Interviewer: What is the target?

Designer: It is a CENP-V/GFA domain-containing protein from Pseudoalteromonas, possibly just one domain of it. The binder is a helical miniprotein of 73 residues.

Interviewer: The target sequence is MTTVKTGSCACGEFNYEVSGDPMGLAICHCTACKKRTGSAFGMGCFFPKENLKLQGEYKEYTRIADSERSVTHRFCTKCGTTIMWTAQAMPNGIAVAGGSFDDPNWITPPLHAWGSKALPWFQFPEGVNVFAENPNKKVVLKQE

The starting binder is NRREREARALLEMGRELEAAGSQDERERIANEYLAKNQGSQAVFALVFAVIMGASPDDLREFAEELARQVLAQ

Predicted complex (target, then binder):
């Protein structure tokens, strides 16, 4: 039985329903994600695009990442909250901001990107995959 | 059974990623596996490693570790 999850921007005007299980969950500690959210990190819940139903008005902002691949953000025209984005590198998926869900408690510990940029007080949960900021030859795995 | 299919997918993906000759090819392979294995956090993690630009050797090694994690659950 497919679970339907709901969420919205801060004012509620831009809102969604998403069905099915997520493709994946990720937290990013990079500078761009901190600036985008005004917070310690960004959190994305990735779903197939066809699983998402939208309501309300939004605007898009497209940026070119250092990899020369585009990322397109969607934000509410009334309150400005960005609650989803698409990435050229993952063309079949759409990321939903984890904090925008009406009930976010279903979110299990995500993998972490740019872990070397995590704020000094941040502690990674046990058992999660952590990737460093720089291209290195090894993926950083659980430290136990 | 599902865990076994997931582990096989990860191992197959790792071999293909190691053999690929370019980052564009690795991303194509990754997105194909992601589409076929929706709901798998392990497959998503390997896809993410591709997007982050991990080397072919690191991708193969990570795929094997992920397969072990899946089977140990």
């Amino acid at each position: 039985m497919t679970t339907v999850k709901t969420g919205s921007c801060a004012c509620g005007e831009f809102n969604y329903e998403v069905s099915g299980d997520p493709m994946g969950l990720a937290i990013c500690h990079c500078t761009a994600c901190k600036k985008r959210t005004g917070s310690a990190f960004g959190m994305g819940c990735f779903f197939p695009k066809e699983n998402l139903k939208l309501q309300g008005e939004y605007k898009e902002y497209t940026r070119i990442a250092d990899s020369e691949r585009s990322v397109t953000h969607r934000f509410c025209t009334k309150c400005g909250t960005t609650i989803m984005w698409t990435a050229q590198a993952m063309p079949n998926g759409i990321a939903v901001a984890g904090g925008s869900f009406d009930d976010p408690n279903w979110i299990t510990p995500p993998l972490h990107a740019w872990g070397s940029k995590a704020l000094p007080w941040f502690q990674f949960p046990e058992g999660v995959n952590v990737f460093a900021e720089n291209p290195n030859k090894k993926v950083v795995l659980k430290q136990e | 059974n599902r865990r076994e299919r997931e582990a096989r997918a990860l191992l197959e993906m790792g071999r293909e990623l190691e053999a690929a000759g370019s980052q564009d090819e690795r991303e194509r392979i990754a997105n194909e596996y992601l589409a076929k294995n929706q709901g798998s956090q392990a497959v998503f993690a390997l896809v993410f490693a591709v997007i982050m630009g991990a080397s072919p050797d690191d991708l193969r090694e990570f795929a094997e570790e992920l397969a072990r994690q899946v089977l140990a659950q």

Where do they meet?

Designer: The target offers a largely hydrophobic surface formed by strand residues M23 to A26, F46, L111 and A113, with loop residues A89, M90, W114 and F131. Target R69 lies at one edge, and N129 and the tail around L141 at another. Binder helix 3 covers the middle, flanked by helices 2 and 4. Every structure and outcome here is computed, and none comes from measurement.

Interviewer: The first mutant is F44P. What does binder F44 touch?

Designer: It lies in helix 3 against target M23, G24, L25, F46, M90 and L111. With proline, computed binding goes down sharply, and no reliable bound arrangement emerges. Proline removes the aromatic ring and lacks a backbone NH, so it probably both empties the site and disturbs the helix.

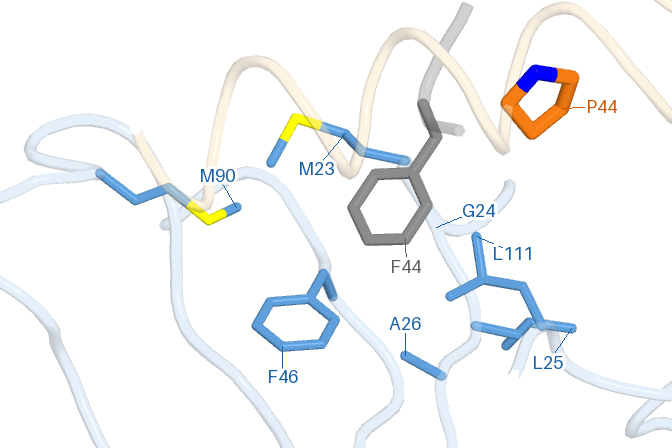
F44P near target M23, L25, F46 and M90, with the old side chain gray, the new one orange and target residues blue. Each close-up shows one of several predicted models, with close polar atoms joined by dashes; the discussion ignores those that don't recur across predictions.

Interviewer: What about F48L, a turn along that helix?

Designer: Binder F48 rests against target L111, A113 and F131. The modelled interaction stays about the same. Leucine keeps L111 and F131, suggesting the ring is dispensable. Binder Q69 gains contacts with target N129 and K142, while binder A49 loses F131 and F62 loses N129. The starting design stays.

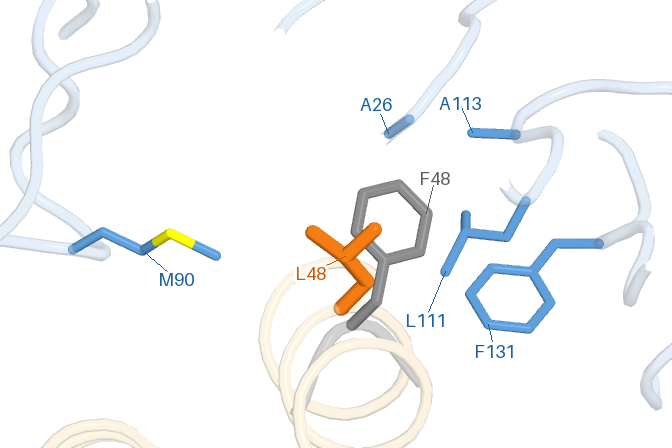
F48L beside target L111, A113 and F131.

Interviewer: And F48M, replacing that same ring?

Designer: Computed binding goes up, making this the best design so far. Methionine retains only target L111, so the contacts don't explain the gain. Its flexible, unbranched chain may fit more comfortably than either phenylalanine or leucine.

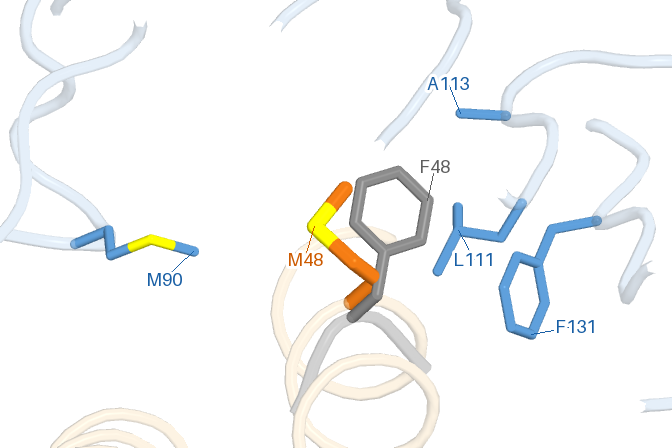
F48M with target M90, L111, A113 and F131.

Interviewer: With M48 carried forward, what does I51R do?

Designer: Binder I51, in helix 3, sits against target A89 and M90. The modelled interaction gets weaker. Arginine keeps both and hydrogen-bonds to the A89 backbone, but brings its positive charge near target R69. Binder N31 loses its own bond to A89, and M52 loses target A113. Repulsion and the displaced bond are plausible causes.

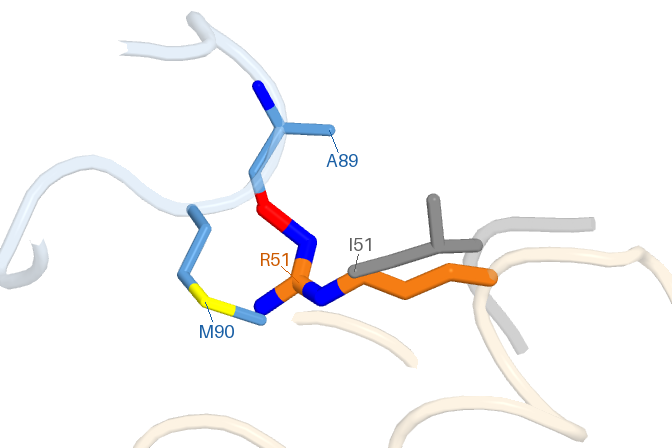
I51R next to target A89 and M90.

Interviewer: How does V47F fare?

Designer: Binder V47, also in helix 3, only grazes target M90. Computed binding is essentially unchanged. The ring settles against M90, but binder F44 loses that contact and F62 loses target V139. It looks like an exchange with no net benefit, and valine stays.

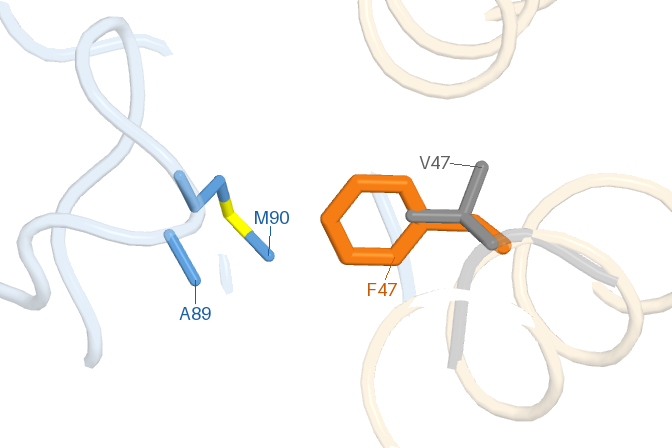
V47F near target A89 and M90.

Interviewer: What happens with A45L?

Designer: Binder A45, in helix 3, is just within reach of target L111, N129 and F131. Here computed binding goes down. Leucine meets them all, but binder Q41 loses its hydrogen bond to the target L25 backbone, and F44 loses L25 and A26. Its branched hydrophobic bulk may nudge the helix away from that strand.

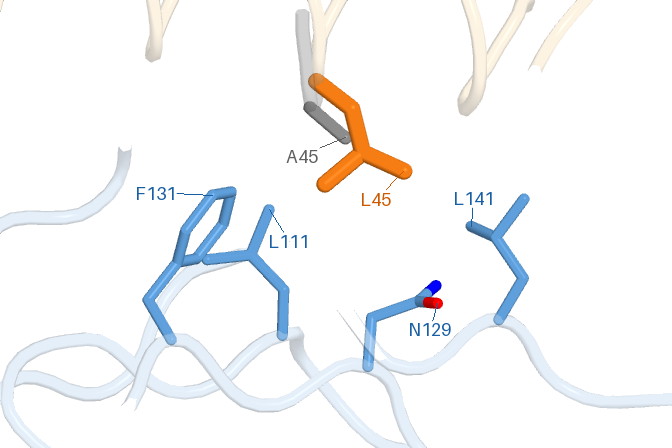
A45L among target L111, N129 and F131.

Interviewer: And Q41I?

Designer: Binder Q41, near the start of helix 3, makes that bond to the L25 backbone. The change leaves the modelled interaction weaker. Isoleucine only brushes target N129, and binder F44 loses M90. The likely trouble is giving up the bond with no other hold on the strand.

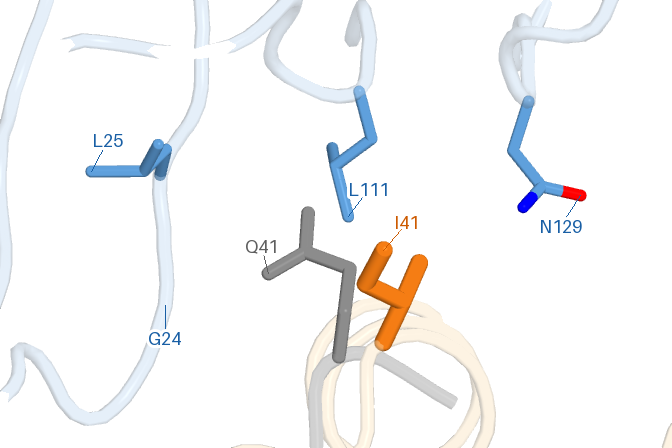
Q41I with target G24, L25, L111 and N129.

Interviewer: What does F44I do?

Designer: In the best design so far, binder F44 spans target M23 through A26, F46, M90 and L111. The modelled interaction gets much weaker, and the binder has no dependable placement. Isoleucine is hydrophobic, but probably too short and branched to cover what a flat ring covers.

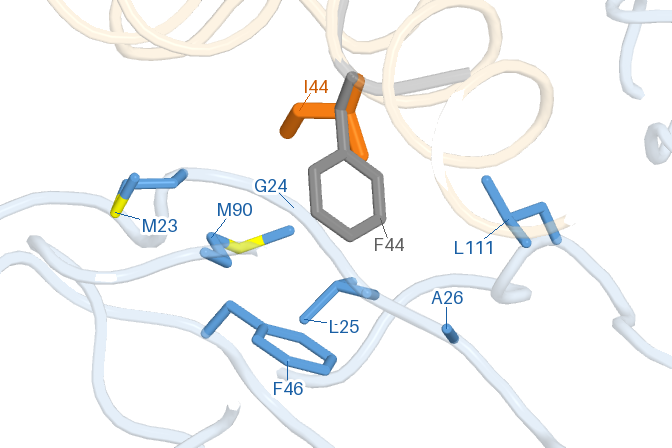
F44I laid onto the earlier design's pose, with target M23, L25, F46 and M90.

Interviewer: What about A42K?

Designer: Binder A42, in helix 3, has no lasting contact with the target. Computed binding holds about level. Lysine finds no partner either, presumably staying in solvent. Elsewhere, binder Q41, A45 and Q69 gain contacts while F44 loses target L25 and A26. Alanine stays.

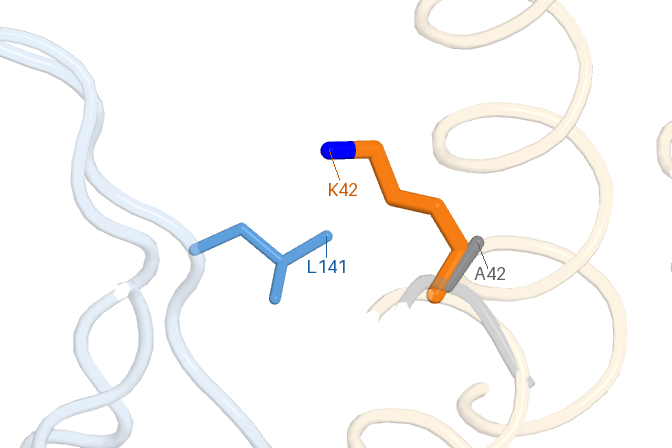
A42K shown with target L141.

Interviewer: Over in helix 2, how does L34F go?

Designer: Binder L34 nestles against target M23 and M90. With phenylalanine, computed binding goes down. The ring keeps both, and binder Q38 reaches M23, but F44 loses M23 and M52 loses target A113. The larger side chain may crowd the surface it shares with F44.

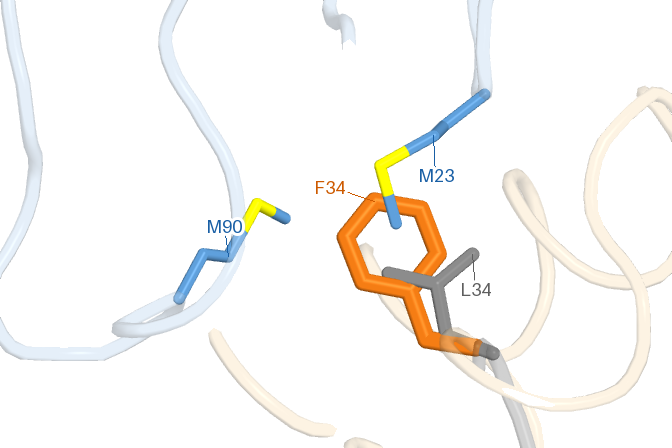
L34F beside target M23 and M90.

Interviewer: And A49K, back in helix 3?

Designer: Binder A49 lies against target F131. The modelled interaction hardly changes. Lysine only skims that ring, so this contact seems to contribute little, and the change is not kept.

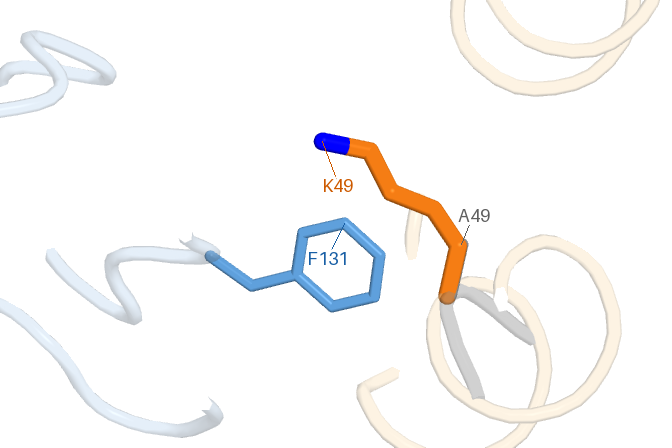
A49K next to target F131.

Interviewer: What about Q69E in helix 4?

Designer: Binder Q69 lightly touches target V140, L141 and K142. Computed binding stays much where it was. Glutamate makes no persistent contact, even with K142 nearby, so the charge apparently buys nothing. Glutamine stays.

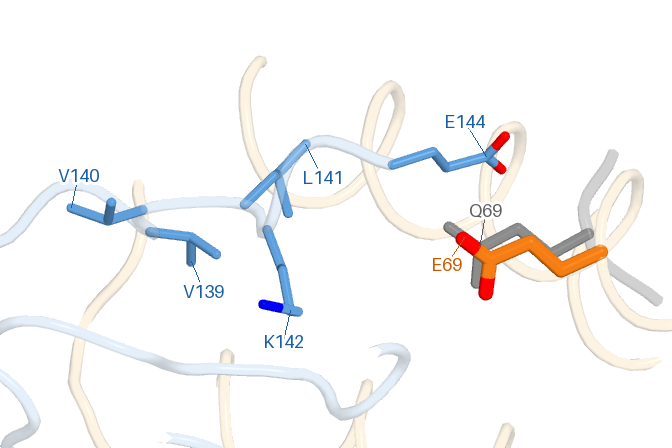
Q69E near target V140, L141 and K142.

Interviewer: What does D58E do?

Designer: Binder D58, in helix 4, touched target K138 in the starting design but has no stable contact in the best design so far. The modelled interaction is about as strong as before. Glutamate just reaches K138 without a salt bridge, probably too little to matter, and is not kept.

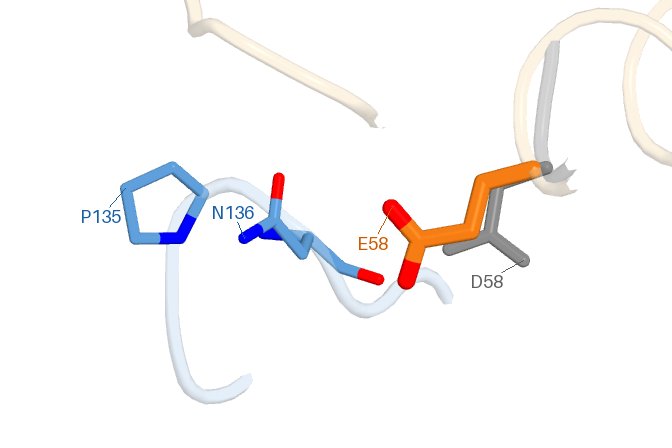
D58E with target P135 and N136.

Interviewer: How about Q41Y?

Designer: This replaces the glutamine bonded to the target L25 backbone. Computed binding shows no real change. Tyrosine lies along target P22, M23, G24 and L25, while binder F44 loses A26. That broad contact may compensate for the missing bond, as isoleucine could not. Q41 is retained.

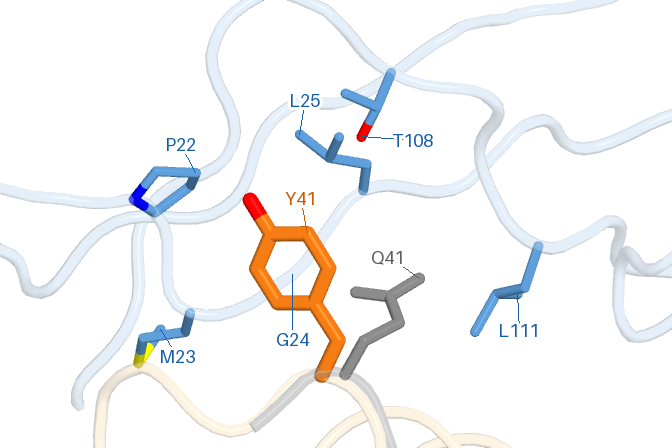
Q41Y alongside target P22, M23, G24 and L25.

Interviewer: And D58Q?

Designer: It again replaces the aspartate with no stable partner. The modelled interaction gets stronger, and this becomes the best design so far. Glutamine only brushes target P135, N136, K137 and K138, which hardly explains the gain. Since the similarly sized glutamate made no difference, removing the negative charge may be what helps.

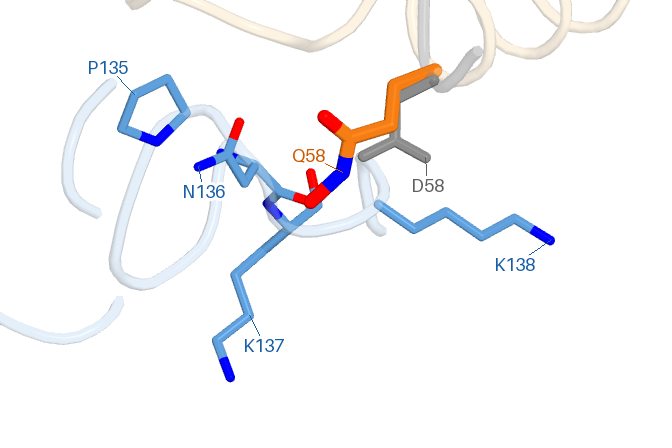
D58Q near target P135, N136, K137 and K138.

Interviewer: With M48 and Q58 in place, what does E27F do?

Designer: Binder E27, in helix 2, forms a salt bridge with target R69. Computed binding remains about the same. The ring lies against R69, and aromatic contact with arginine may substitute for the bridge. Binder Q41 and A45 gain contacts, while F44 loses target L25 and A26. Glutamate stays.

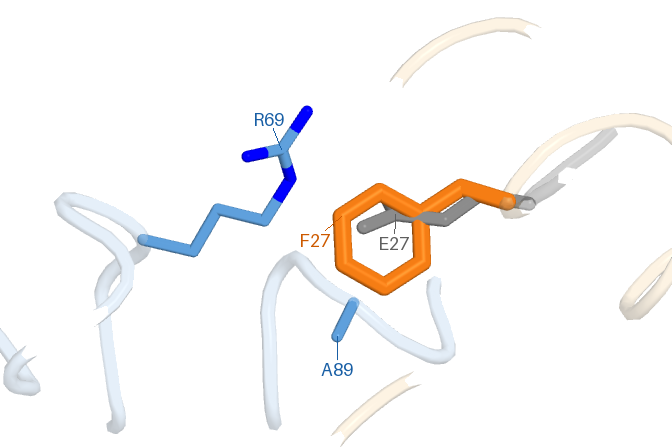
E27F with target R69 and A89.

Interviewer: What happens with Q69M?

Designer: Binder Q69 now grazes target N129 and L141. The modelled interaction gets weaker. Methionine finds no regular partner, and binder F62 loses N129. Glutamate was tolerated earlier without contacts, so this exposed position may simply prefer a polar side chain.

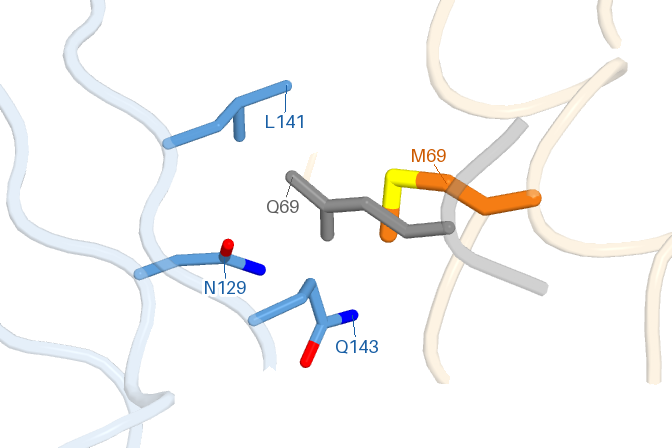
Q69M near target N129, L141 and Q143.

Interviewer: And A45E?

Designer: This replaces the alanine at the fringe of target L111, N129 and F131. Computed binding goes up, giving a new best design so far. Glutamate rests against L111 and hydrogen-bonds to N129. Binder Q69 gains target K142, though F44 loses L111. Unlike leucine, glutamate offers a slim stem and a polar tip, which probably suits this mixed surface, and the Q41 bond survives.

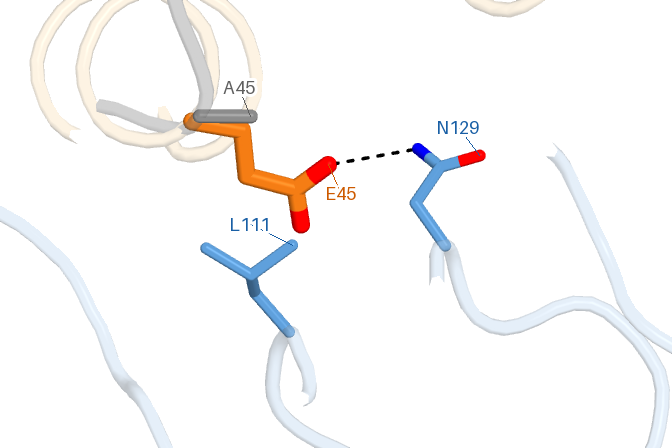
A45E beside target L111 and N129.

Interviewer: With E45 carried forward too, what does F44M do?

Designer: Binder F44 now covers target M23 through A26, F46 and M90. Computed binding goes down steeply. Methionine holds only G24, F46 and M90, and binder L34 loses M90, although E45 gains packing against N129 and F131. With proline and isoleucine also costly, the site appears to need the ring's breadth.

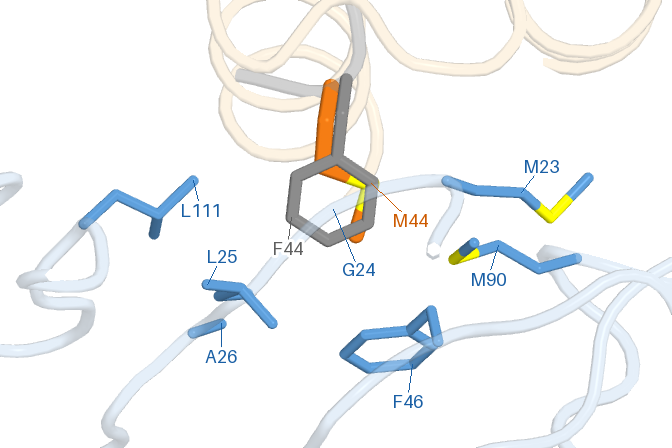
F44M with target M23, G24, L25, F46 and M90.

Interviewer: Which design comes out best overall?

Designer: The one combining F48M, D58Q and A45E. Its modelled interaction is much stronger than the starting design's, and its interface is predicted with confidence.

Its sequence is NRREREARALLEMGRELEAAGSQDERERIANEYLAKNQGSQAVFELVMAVIMGASPDQLREFAEELARQVLAQ

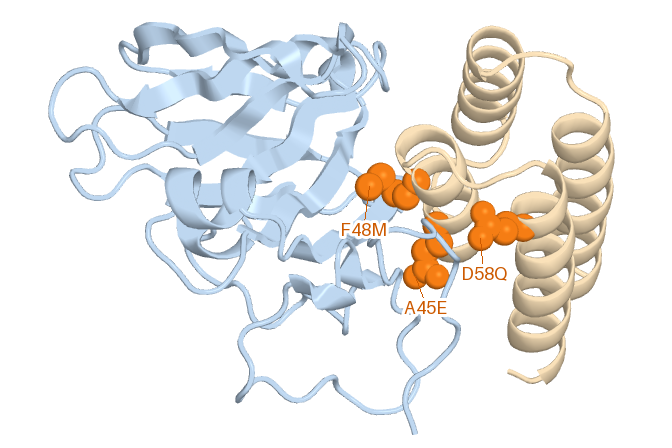
The final complex, with the target pale blue, the binder pale orange and side chains that differ from the start as orange spheres.

Interviewer: So what does this target want from a binder?

Designer: Above all, the predictions favor phenylalanine at binder position 44, covering the target's M23 to A26 strand, F46 and M90. Around it they favor moderate hydrophobic side chains: L34 against M23 and M90, I51 against A89 and M90, and flexible M48 against L111. Binder M52 and F62 cover the region around target F131, though neither was varied.

Toward the rim, they favor glutamate at binder 45 to bond with target N129, neutral glutamine at 58 and a polar residue at 69. Position 41 needs a hold on the L25 strand, by glutamine's hydrogen bond or tyrosine's ring. Binder N31 bonds to the A89 backbone, and D24 and E27 pair with target R69, although phenylalanine is tolerated at 27.

The predictions argue against losing the ring at 44, adding hydrophobic bulk at 34 or 45, placing isoleucine at 41 or methionine at 69, and bringing a positive charge near target R69 from position 51.